# Side-chain swaps in a nanobody designed against a Virgibacillus Fic protein

Target, the putative adenosine monophosphate-protein transferase Fic from Virgibacillus: MKGETRFCQAQYIESNLNDLFRKLNREPVWETRDQAKKQLAFYKSELNMIHPFRGGTGRVSRLIIREAARNHRYNWDFGRIDSALYTKTMIRSVIDVSSLQSLFHQTLTTCH

Starting nanobody, numbered sequentially along the chain: EVQLVESGGGLVQAGGSLRLSCVASGITDDNLLLAWYRQPPGNERDWVATIRWLLTIYADSVKGRFTVSRDNAKNTLYLQMNSLEPEDTATYYCWDMLNKIWGQGTLVTVSS

This is the structural model for those sequences.
Amino acid sequence: MKGETRFCQAQYIESNLNDLFRKLNREPVWETRDQAKKQLAFYKSELNMIHPFRGGTGRVSRLIIREAARNHRYNWDFGRIDSALYTKTMIRSVIDVSSLQSLFHQTLTTCH
Amino acid sequence: EVQLVESGGGLVQAGGSLRLSCVASGITDDNLLLAWYRQPPGNERDWVATIRWLLTIYADSVKGRFTVSRDNAKNTLYLQMNSLEPEDTATYYCWDMLNKIWGQGTLVTVSS
């Protein structure tokens, strides 16, 4: 039964995105790398629930998260991520974000 | 540190109902991704439901029978279990996906 997953319906995508961005803009400073990876895993997975990754939507999602990380003084180097690993990680993140946190742990670095 | 304490388990007849609670303490940020798991006697832990920020996702085996809700003022997650079957007999655990913390569990026994 493809397409029966409880992702966001099209008519609510814009309002849910606005709510998610409002929440992100109110984030306090992420003081540790551990906090940063947790928060980025939250926002990346929630963004995926609103806009399921596929094609160009997946790329835009990653750019949004990279910018969020940069605003909190972290670089996210997603160019080093194996494509198959990324896909598996995002599928799993629907019910378990552990792999996504590990992905951020391995790919985040601090900015100067 | 985050701590999770489950309660509300007990013995119930098939077809009956129970409501489980998971009280979270030590919360340092607003971003909680919580899940219910269950472990039948002698078996592995099975996923039951995940509470996301915008929606809740259920395992197929419990859809329509189980409902999750939360009371943010009390930092409490609820699992309302209706139409219970003997196969629902398990220790039920609350899981904090971001902090990787398990509760101690509450036993539910459903008699025939």
């Amino acid at each position: 039964m493809k397409g029966e997953t409880r992702f966001c319906q099209a008519q609510y995508i814009e309002s849910n995105l606005n709510d998610l961005f409002r929440k992100l803009n109110r984030e306090p400073v992420w003081e540790t790398r551990d906090q940063a990876k947790k928060q980025l895993a939250f926002y990346k997975s929630e963004l995926n629930m609103i806009h399921p990754f596929r094609g160009g939507t997946g790329r835009v999602s990653r750019l949004i998260i990279r910018e969020a990380a940069r605003n909190h003084r972290y670089n996210w180097d997603f160019g080093r991520i194996d494509s198959a690993l990324y896909t598996k990680t995002m599928i799993r993140s629907v019910i378990d974000v552990s792999s996504l946190q590990s992905l951020f742990h391995q790919t985040l670095t601090t900015c100067h | 540190e985050v701590q999770l304490v489950e309660s509300g388990g007990g013995l119930v007849q098939a077809g009956g109902s129970l409501r489980l609670s998971c009280v979270a303490s030590g919360i340092t940020d607003d971003n909680l991704l919580l899940a219910w798991y269950r472990q039948p006697p002698g078996n592995e832990r099975d996923w039951v439901a995940t509470i996301r920020w915008l929606l809740t996702i259920y395992a197929d085996s419990v859809k329509g029978r189980f409902t999750v809700s939360r009371d943010n003022a009390k930092n409490t997650l609820y699992l309302q279990m209706n139409s219970l079957e003997p196969e629902d007999t398990a220790t039920y655990y609350c899981w904090d996906m971001l902090n990787k913390i398990w509760g101690q569990g509450t036993l539910v026994t459903v008699s025939s």

All structures and outcomes described here were computed, not measured experimentally.

## 1. L33H

The first candidate, L33H in CDR1, was predicted to bind more weakly than the starting design, which remained the current lead. The binder's Leu33 had rested against Phe42 on a target helix, whereas histidine hydrogen-bonded to the target's Glu46. The binder also lost the hydrogen bond from its Asp29 to the target's Gln39. A polar contact was apparently a poor exchange for leucine's nonpolar fit.

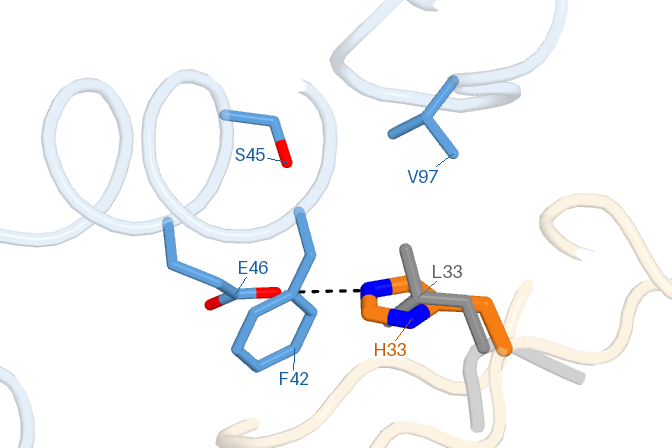
L33H, with the old side chain in gray, the new one in orange, and target residues Phe42, Ser45, Glu46 and Val97 in blue. Each close-up shows one of several predicted models, with close polar atoms joined by dashes; the discussion ignores those that don't recur across predictions.

## 2. L33Q + L98V

Combining L33Q with the CDR3 swap L98V was predicted to diminish binding, and neither was kept. Gln33 still touched the target's Phe42 and added hydrogen bonds to Ser45 and Glu46. The shorter Val98 lay against the target's Val97, giving up leucine's contact with Phe42 and its backbone hydrogen bond to Gln101. Either swap could have been responsible.

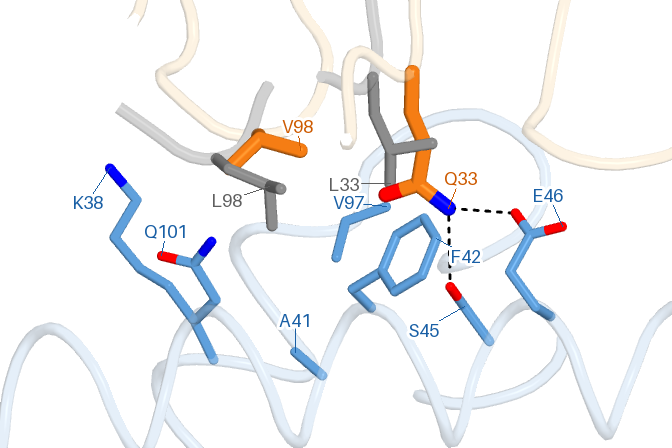
L33Q + L98V, with target residues including Phe42, Ser45, Glu46, Val97 and Gln101.

## 3. N31V + R52V

With N31V in CDR1 and R52V in CDR2, the candidate was predicted to bind far more weakly and was discarded. It could not be placed reliably on the target. The binder's Asn31 had hydrogen-bonded to the target's Lys23, Glu27 and Gln39. Arg52 had formed a salt bridge with the target's Glu46 and hydrogen bonds to Ser45 and the backbone of Ser93 and Val94. Valine's side chain can do none of this, a likely reason for the loss.

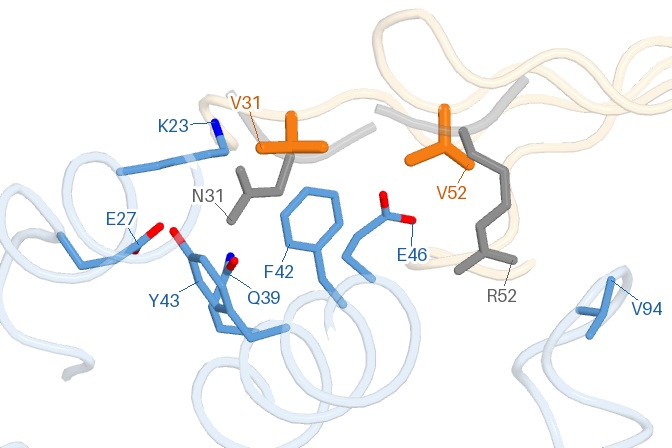
N31V + R52V laid onto the earlier design's pose, with target residues including Lys23, Glu27, Gln39, Glu46 and Val94.

## 4. D30Y + L33K

The CDR1 pair D30Y + L33K was predicted to diminish binding severely, leaving the current lead in place. No dependable binding mode emerged. Since the binder's Asp30 had only grazed the target's Lys23, the more obvious suspect was lysine's charge where Leu33 had met the target's Phe42, although the swaps were not separated.

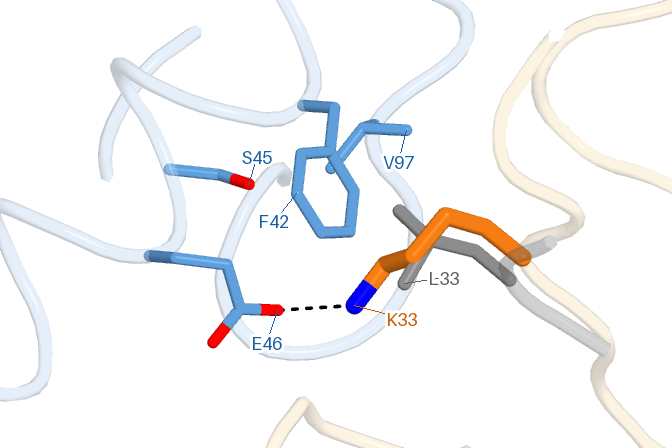
L33K, with target residues Phe42, Ser45, Glu46 and Val97.

## 5. L33A + I57F

Much weaker binding was predicted for L33A together with the CDR2 swap I57F, and both were dropped. Alanine, probably too short to reach the target's Phe42, made no lasting contact. Phe57 kept isoleucine's contact with the target's Val94 and extended to Thr5 and Met49, but the wider coverage did not rescue the pair.

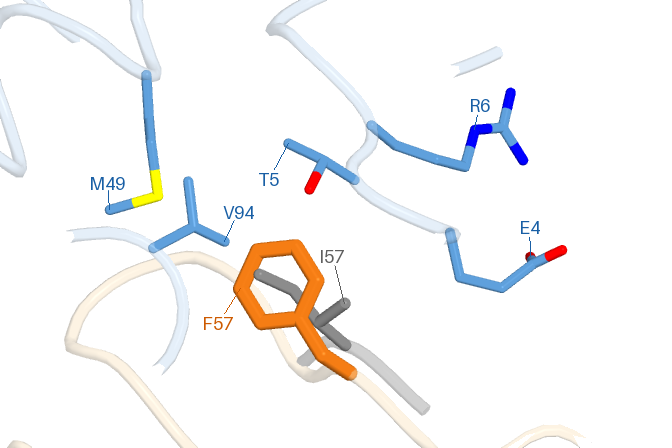
I57F, with target residues including Thr5, Met49 and Val94.

## 6. L55I + K100R

L55I in CDR2 and K100R in CDR3 left predicted binding essentially unchanged and were not adopted. Ile55 lay against the target's Met49 as leucine had, while Arg100 only brushed the target's Ser98, on which lysine had rested. Both swaps preserved side-chain character, consistent with the neutral result.

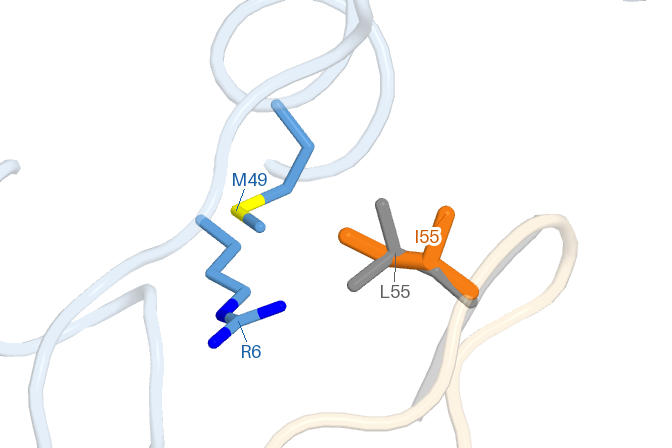
L55I, with target residues Arg6 and Met49.

## 7. L32F

The CDR1 swap L32F made no appreciable difference to predicted binding, so the current lead stood. The binder's Leu32 had no persistent contact, and phenylalanine scarcely reached the target's Phe42. Extra hydrophobic bulk presumably offered little at a position so peripheral to the interface.

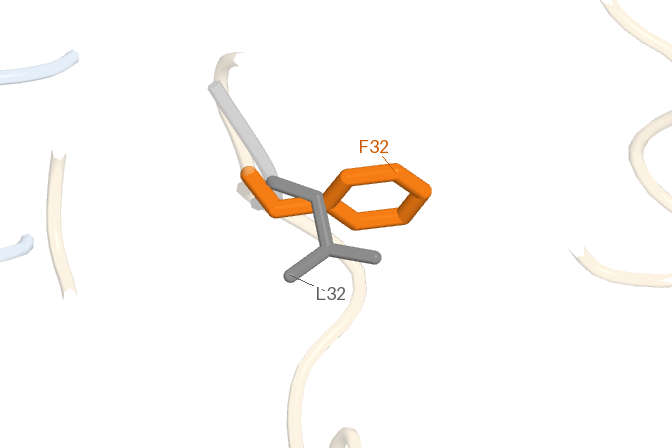
L32F, with no target residue close enough to be drawn.

## 8. W53Y

W53Y in CDR2 was predicted to boost binding, and this candidate became the current lead. Like tryptophan, tyrosine lay against the target's Leu20, Lys23, Phe42 and Glu46. Contact with Asp19 and a backbone hydrogen bond to Glu46 were no longer evident at this position, but the binder's neighboring Leu54 now touched Glu46 and bonded to it through its own backbone. The smaller ring may have let the loop settle more closely against the helices.

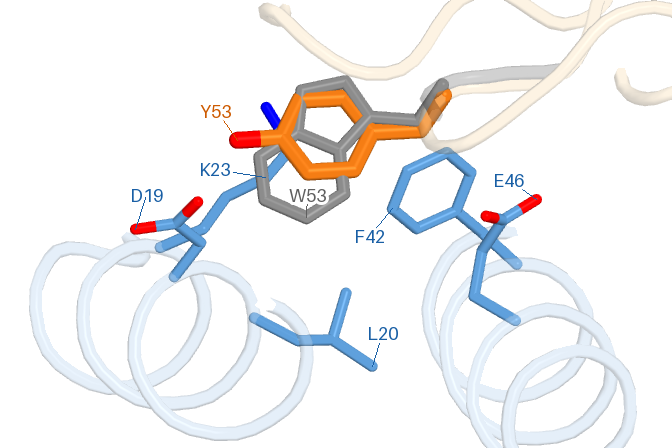
W53Y, with target residues Asp19, Leu20, Lys23, Phe42 and Glu46.

## 9. L33N + Y53A

The candidate carrying L33N + Y53A was predicted to bind far more weakly and was set aside. Its position on the target was uncertain. Alanine removed the ring that had spanned the target's Leu20, Lys23, Phe42 and Glu46, while asparagine replaced another nonpolar partner of Phe42. Together they probably stripped much of the cover from this hydrophobic patch.

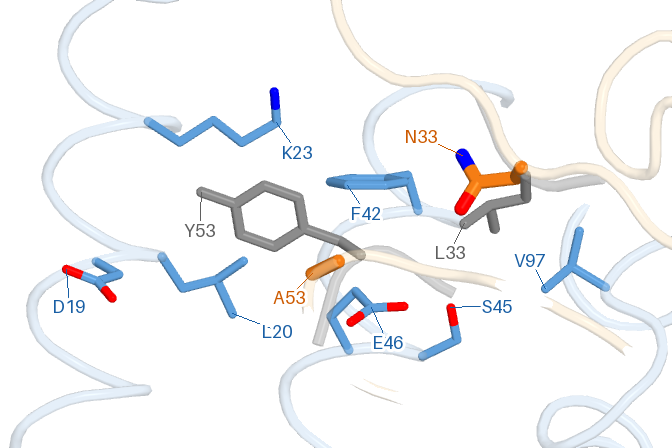
L33N + Y53A laid onto the earlier design's pose, with target residues including Leu20, Lys23, Phe42 and Glu46.

## 10. M97L

In CDR3, M97L was predicted to diminish binding and was not retained. Leucine kept methionine's contacts with the target's Ile95 and Val97 but lost the loop residue Asp96. Farther away, the binder's Asn31 lost its hydrogen bond to the target's Glu27, and Asp29 exchanged its bond to Gln39 for a salt bridge with Lys38. The binder may have shifted slightly, but the contacts gave no clear cause.

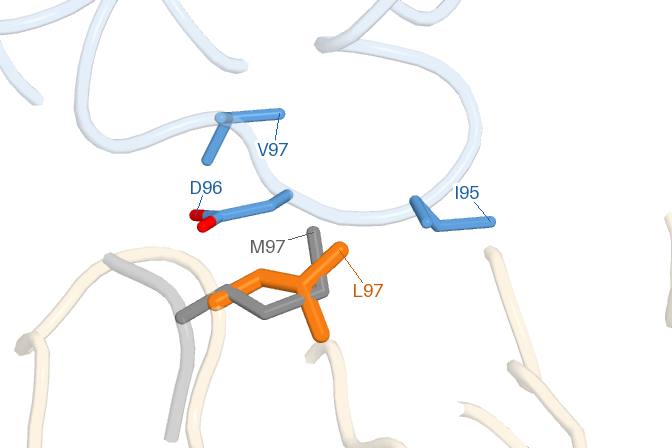
M97L, with target residues Ile95, Asp96 and Val97.

## 11. M97V + K100N

M97V + K100N was predicted to bind more tightly, and both swaps entered the current lead. The binder's Val97 kept only the contact with the target's Asp96, and Asn100 had no stable partner where lysine had touched Ser98. Elsewhere, the binder's Trp95 reached the target's Asp96, and Ile57 reached Arg6. Because the swapped residues themselves lost contacts, any benefit may have been indirect, and neither could be credited alone.

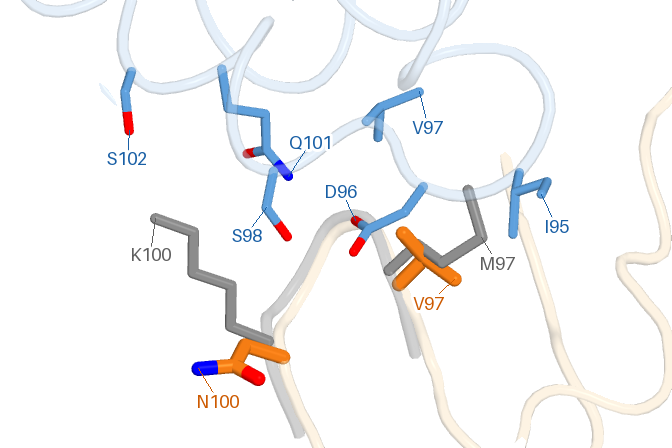
M97V + K100N, with target residues including Ile95, Asp96, Val97 and Ser98.

## 12. N99D

Predicted binding was about the same after the CDR3 swap N99D, which was not carried forward. Asparagine's hydrogen bond to the target's Lys38 became a salt bridge, and the binder's Leu98 also touched that lysine. Charged groups shed water at a cost, which may have offset the added attraction.

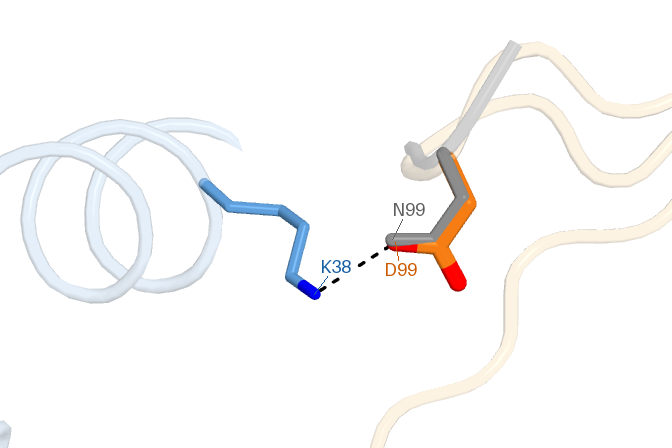
N99D, with target residue Lys38.

## 13. L55G + V97Q

The pair L55G + V97Q was predicted to boost binding, giving a new current lead. The binder's Gln97 traded valine's contact with the target's Asp96 for one with the target's Val97. It also hydrogen-bonded to the backbone of Ile95 and Val97 and, through its own backbone, to Gln101. Gly55 largely released the target's Met49, which the binder's Ile57 now touched. Glutamine's amide suits exposed backbone groups and plausibly explained the gain, though it was not tested alone.

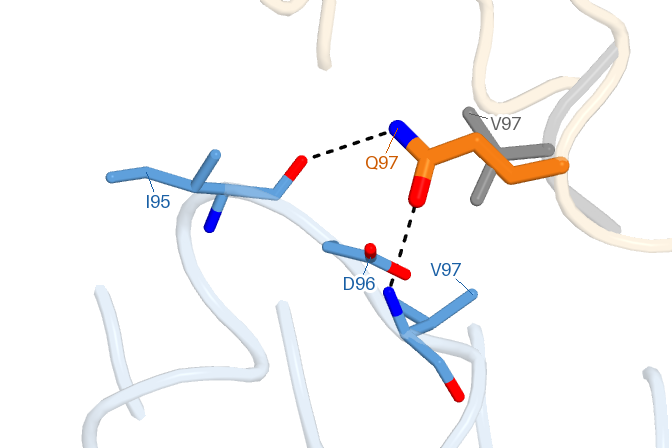
V97Q, with target residues Ile95, Asp96 and Val97.

## 14. G55H

G55H had little effect on predicted binding, and glycine stayed. Histidine restored packing against the target's Met49, but the binder's Leu54 lost its hold on the target's Glu46, and Arg52 stopped resting on Val94. These changes may have cancelled out, and a side chain at position 55 appeared to be optional.

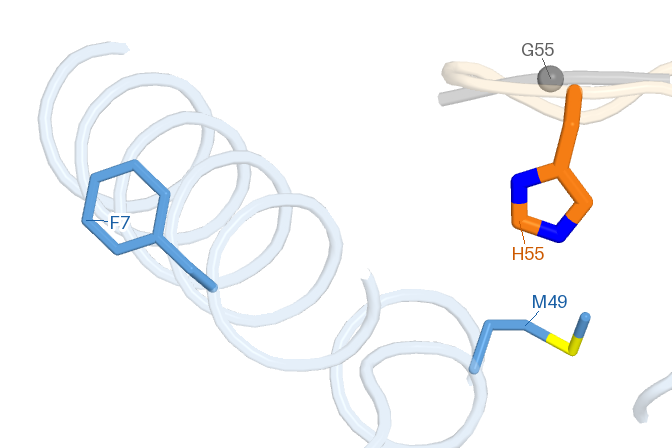
G55H, with target residues Phe7 and Met49.

## 15. L33Y

L33Y was predicted to diminish binding sharply and was rejected. Tyrosine preserved leucine's contacts with the target's Phe42 and Val97 and added hydrogen bonds to Ser45 and Glu46. However, the binder's Asn31 lost its bonds to the target's Glu27 and Gln39 and its contact with Phe42. As with histidine and glutamine, bonding to Glu46 coincided with losses elsewhere in CDR1, suggesting that the loop fitted best with leucine here.

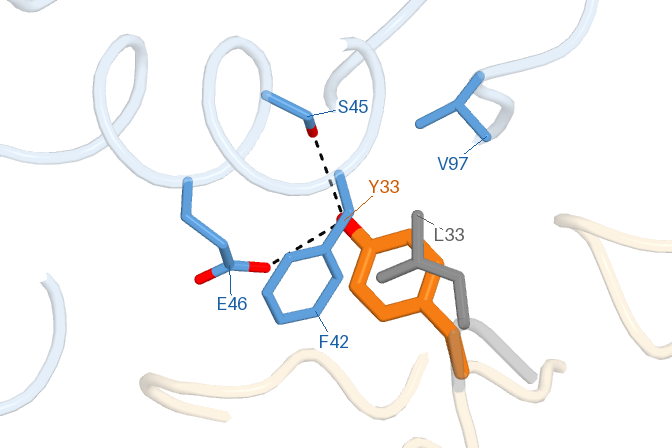
L33Y, with target residues Phe42, Ser45, Glu46 and Val97.

## 16. N31W + L54F

The N31W + L54F candidate was predicted to bind about as tightly as the current lead and did not replace it. Trp31 abandoned asparagine's hydrogen bonds without finding a consistent partner. Phe54 kept leucine's contacts with the target's Asn16 and Ile50, lost Glu46, and gained Asp19 and Leu20. Either the new packing compensated, or Asn31 mattered less than its bonds implied.

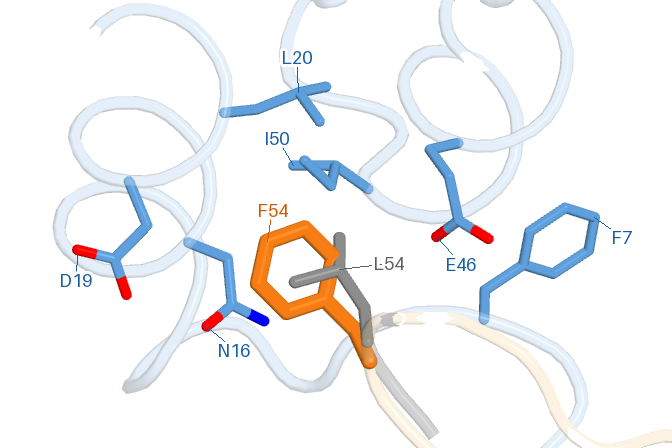
L54F, with target residues including Asn16, Asp19, Leu20, Glu46 and Ile50.

## 17. N31R + R52Y

A large loss of binding was predicted for N31R + R52Y, so the current lead was retained. The model found no trustworthy arrangement of the complex. Tyrosine could not reproduce Arg52's salt bridge with the target's Glu46, and Arg31 put a positive charge where asparagine had met the target's Lys23. Since Asn31 had been replaced without penalty in candidate 16, losing Arg52 was the likelier cause here and in candidate 3, although it was never swapped alone.

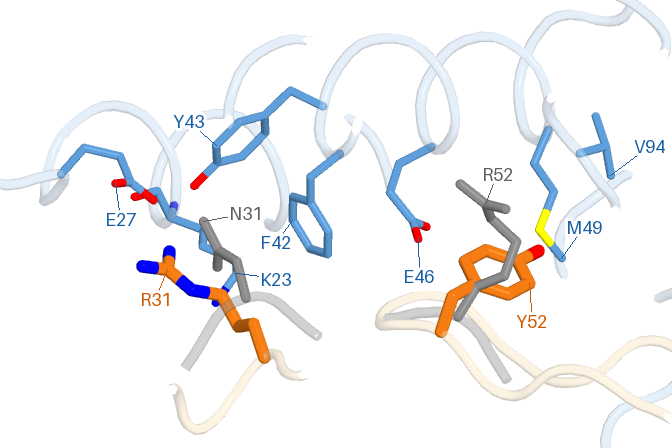
N31R + R52Y laid onto the earlier design's pose, with target residues including Lys23, Glu27, Glu46, Met49 and Val94.

## The resulting design and the target's preferences

Candidate 13 was the best overall. It differed from the start by W53Y + L55G + M97Q + K100N and was predicted to bind far more tightly, with a confidently modelled interface.

Final sequence: EVQLVESGGGLVQAGGSLRLSCVASGITDDNLLLAWYRQPPGNERDWVATIRYLGTIYADSVKGRFTVSRDNAKNTLYLQMNSLEPEDTATYYCWDQLNNIWGQGTLVTVSS

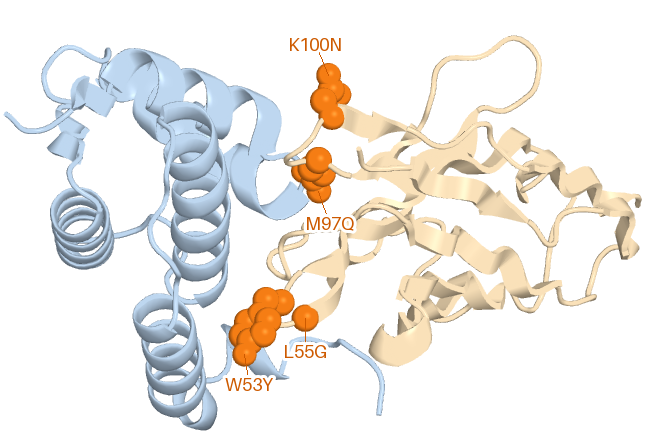
The final complex, with the target in pale blue, the binder in pale orange, and side chains differing from the start as orange spheres.

The predictions favored a binder that covered the target's Phe42 with nonpolar side chains and engaged Glu46 from CDR2. Arg52 supplied a long, positive side chain for Glu46 and nearby backbone groups. Position 53 suited an aromatic ring across the target's Leu20, Lys23 and Phe42, with tyrosine preferred to tryptophan, and position 54 carried a hydrophobic side chain toward Asn16 and Ile50. Leucine was favored at position 33, and Leu98 also covered Phe42. At binder position 97, the best design used glutamine to bond with the target backbone around Ile95.

Binder positions 32, 55, 99 and 100 appeared tolerant, and Asn31 was replaceable in at least one combination. The predictions argued against polar or bulky replacements for Leu33 and against leucine at position 97. Paired swaps also cautioned against shrinking positions 33 or 53 to alanine or removing Arg52. An added hydrogen bond was not favored when the surrounding contacts suffered for it.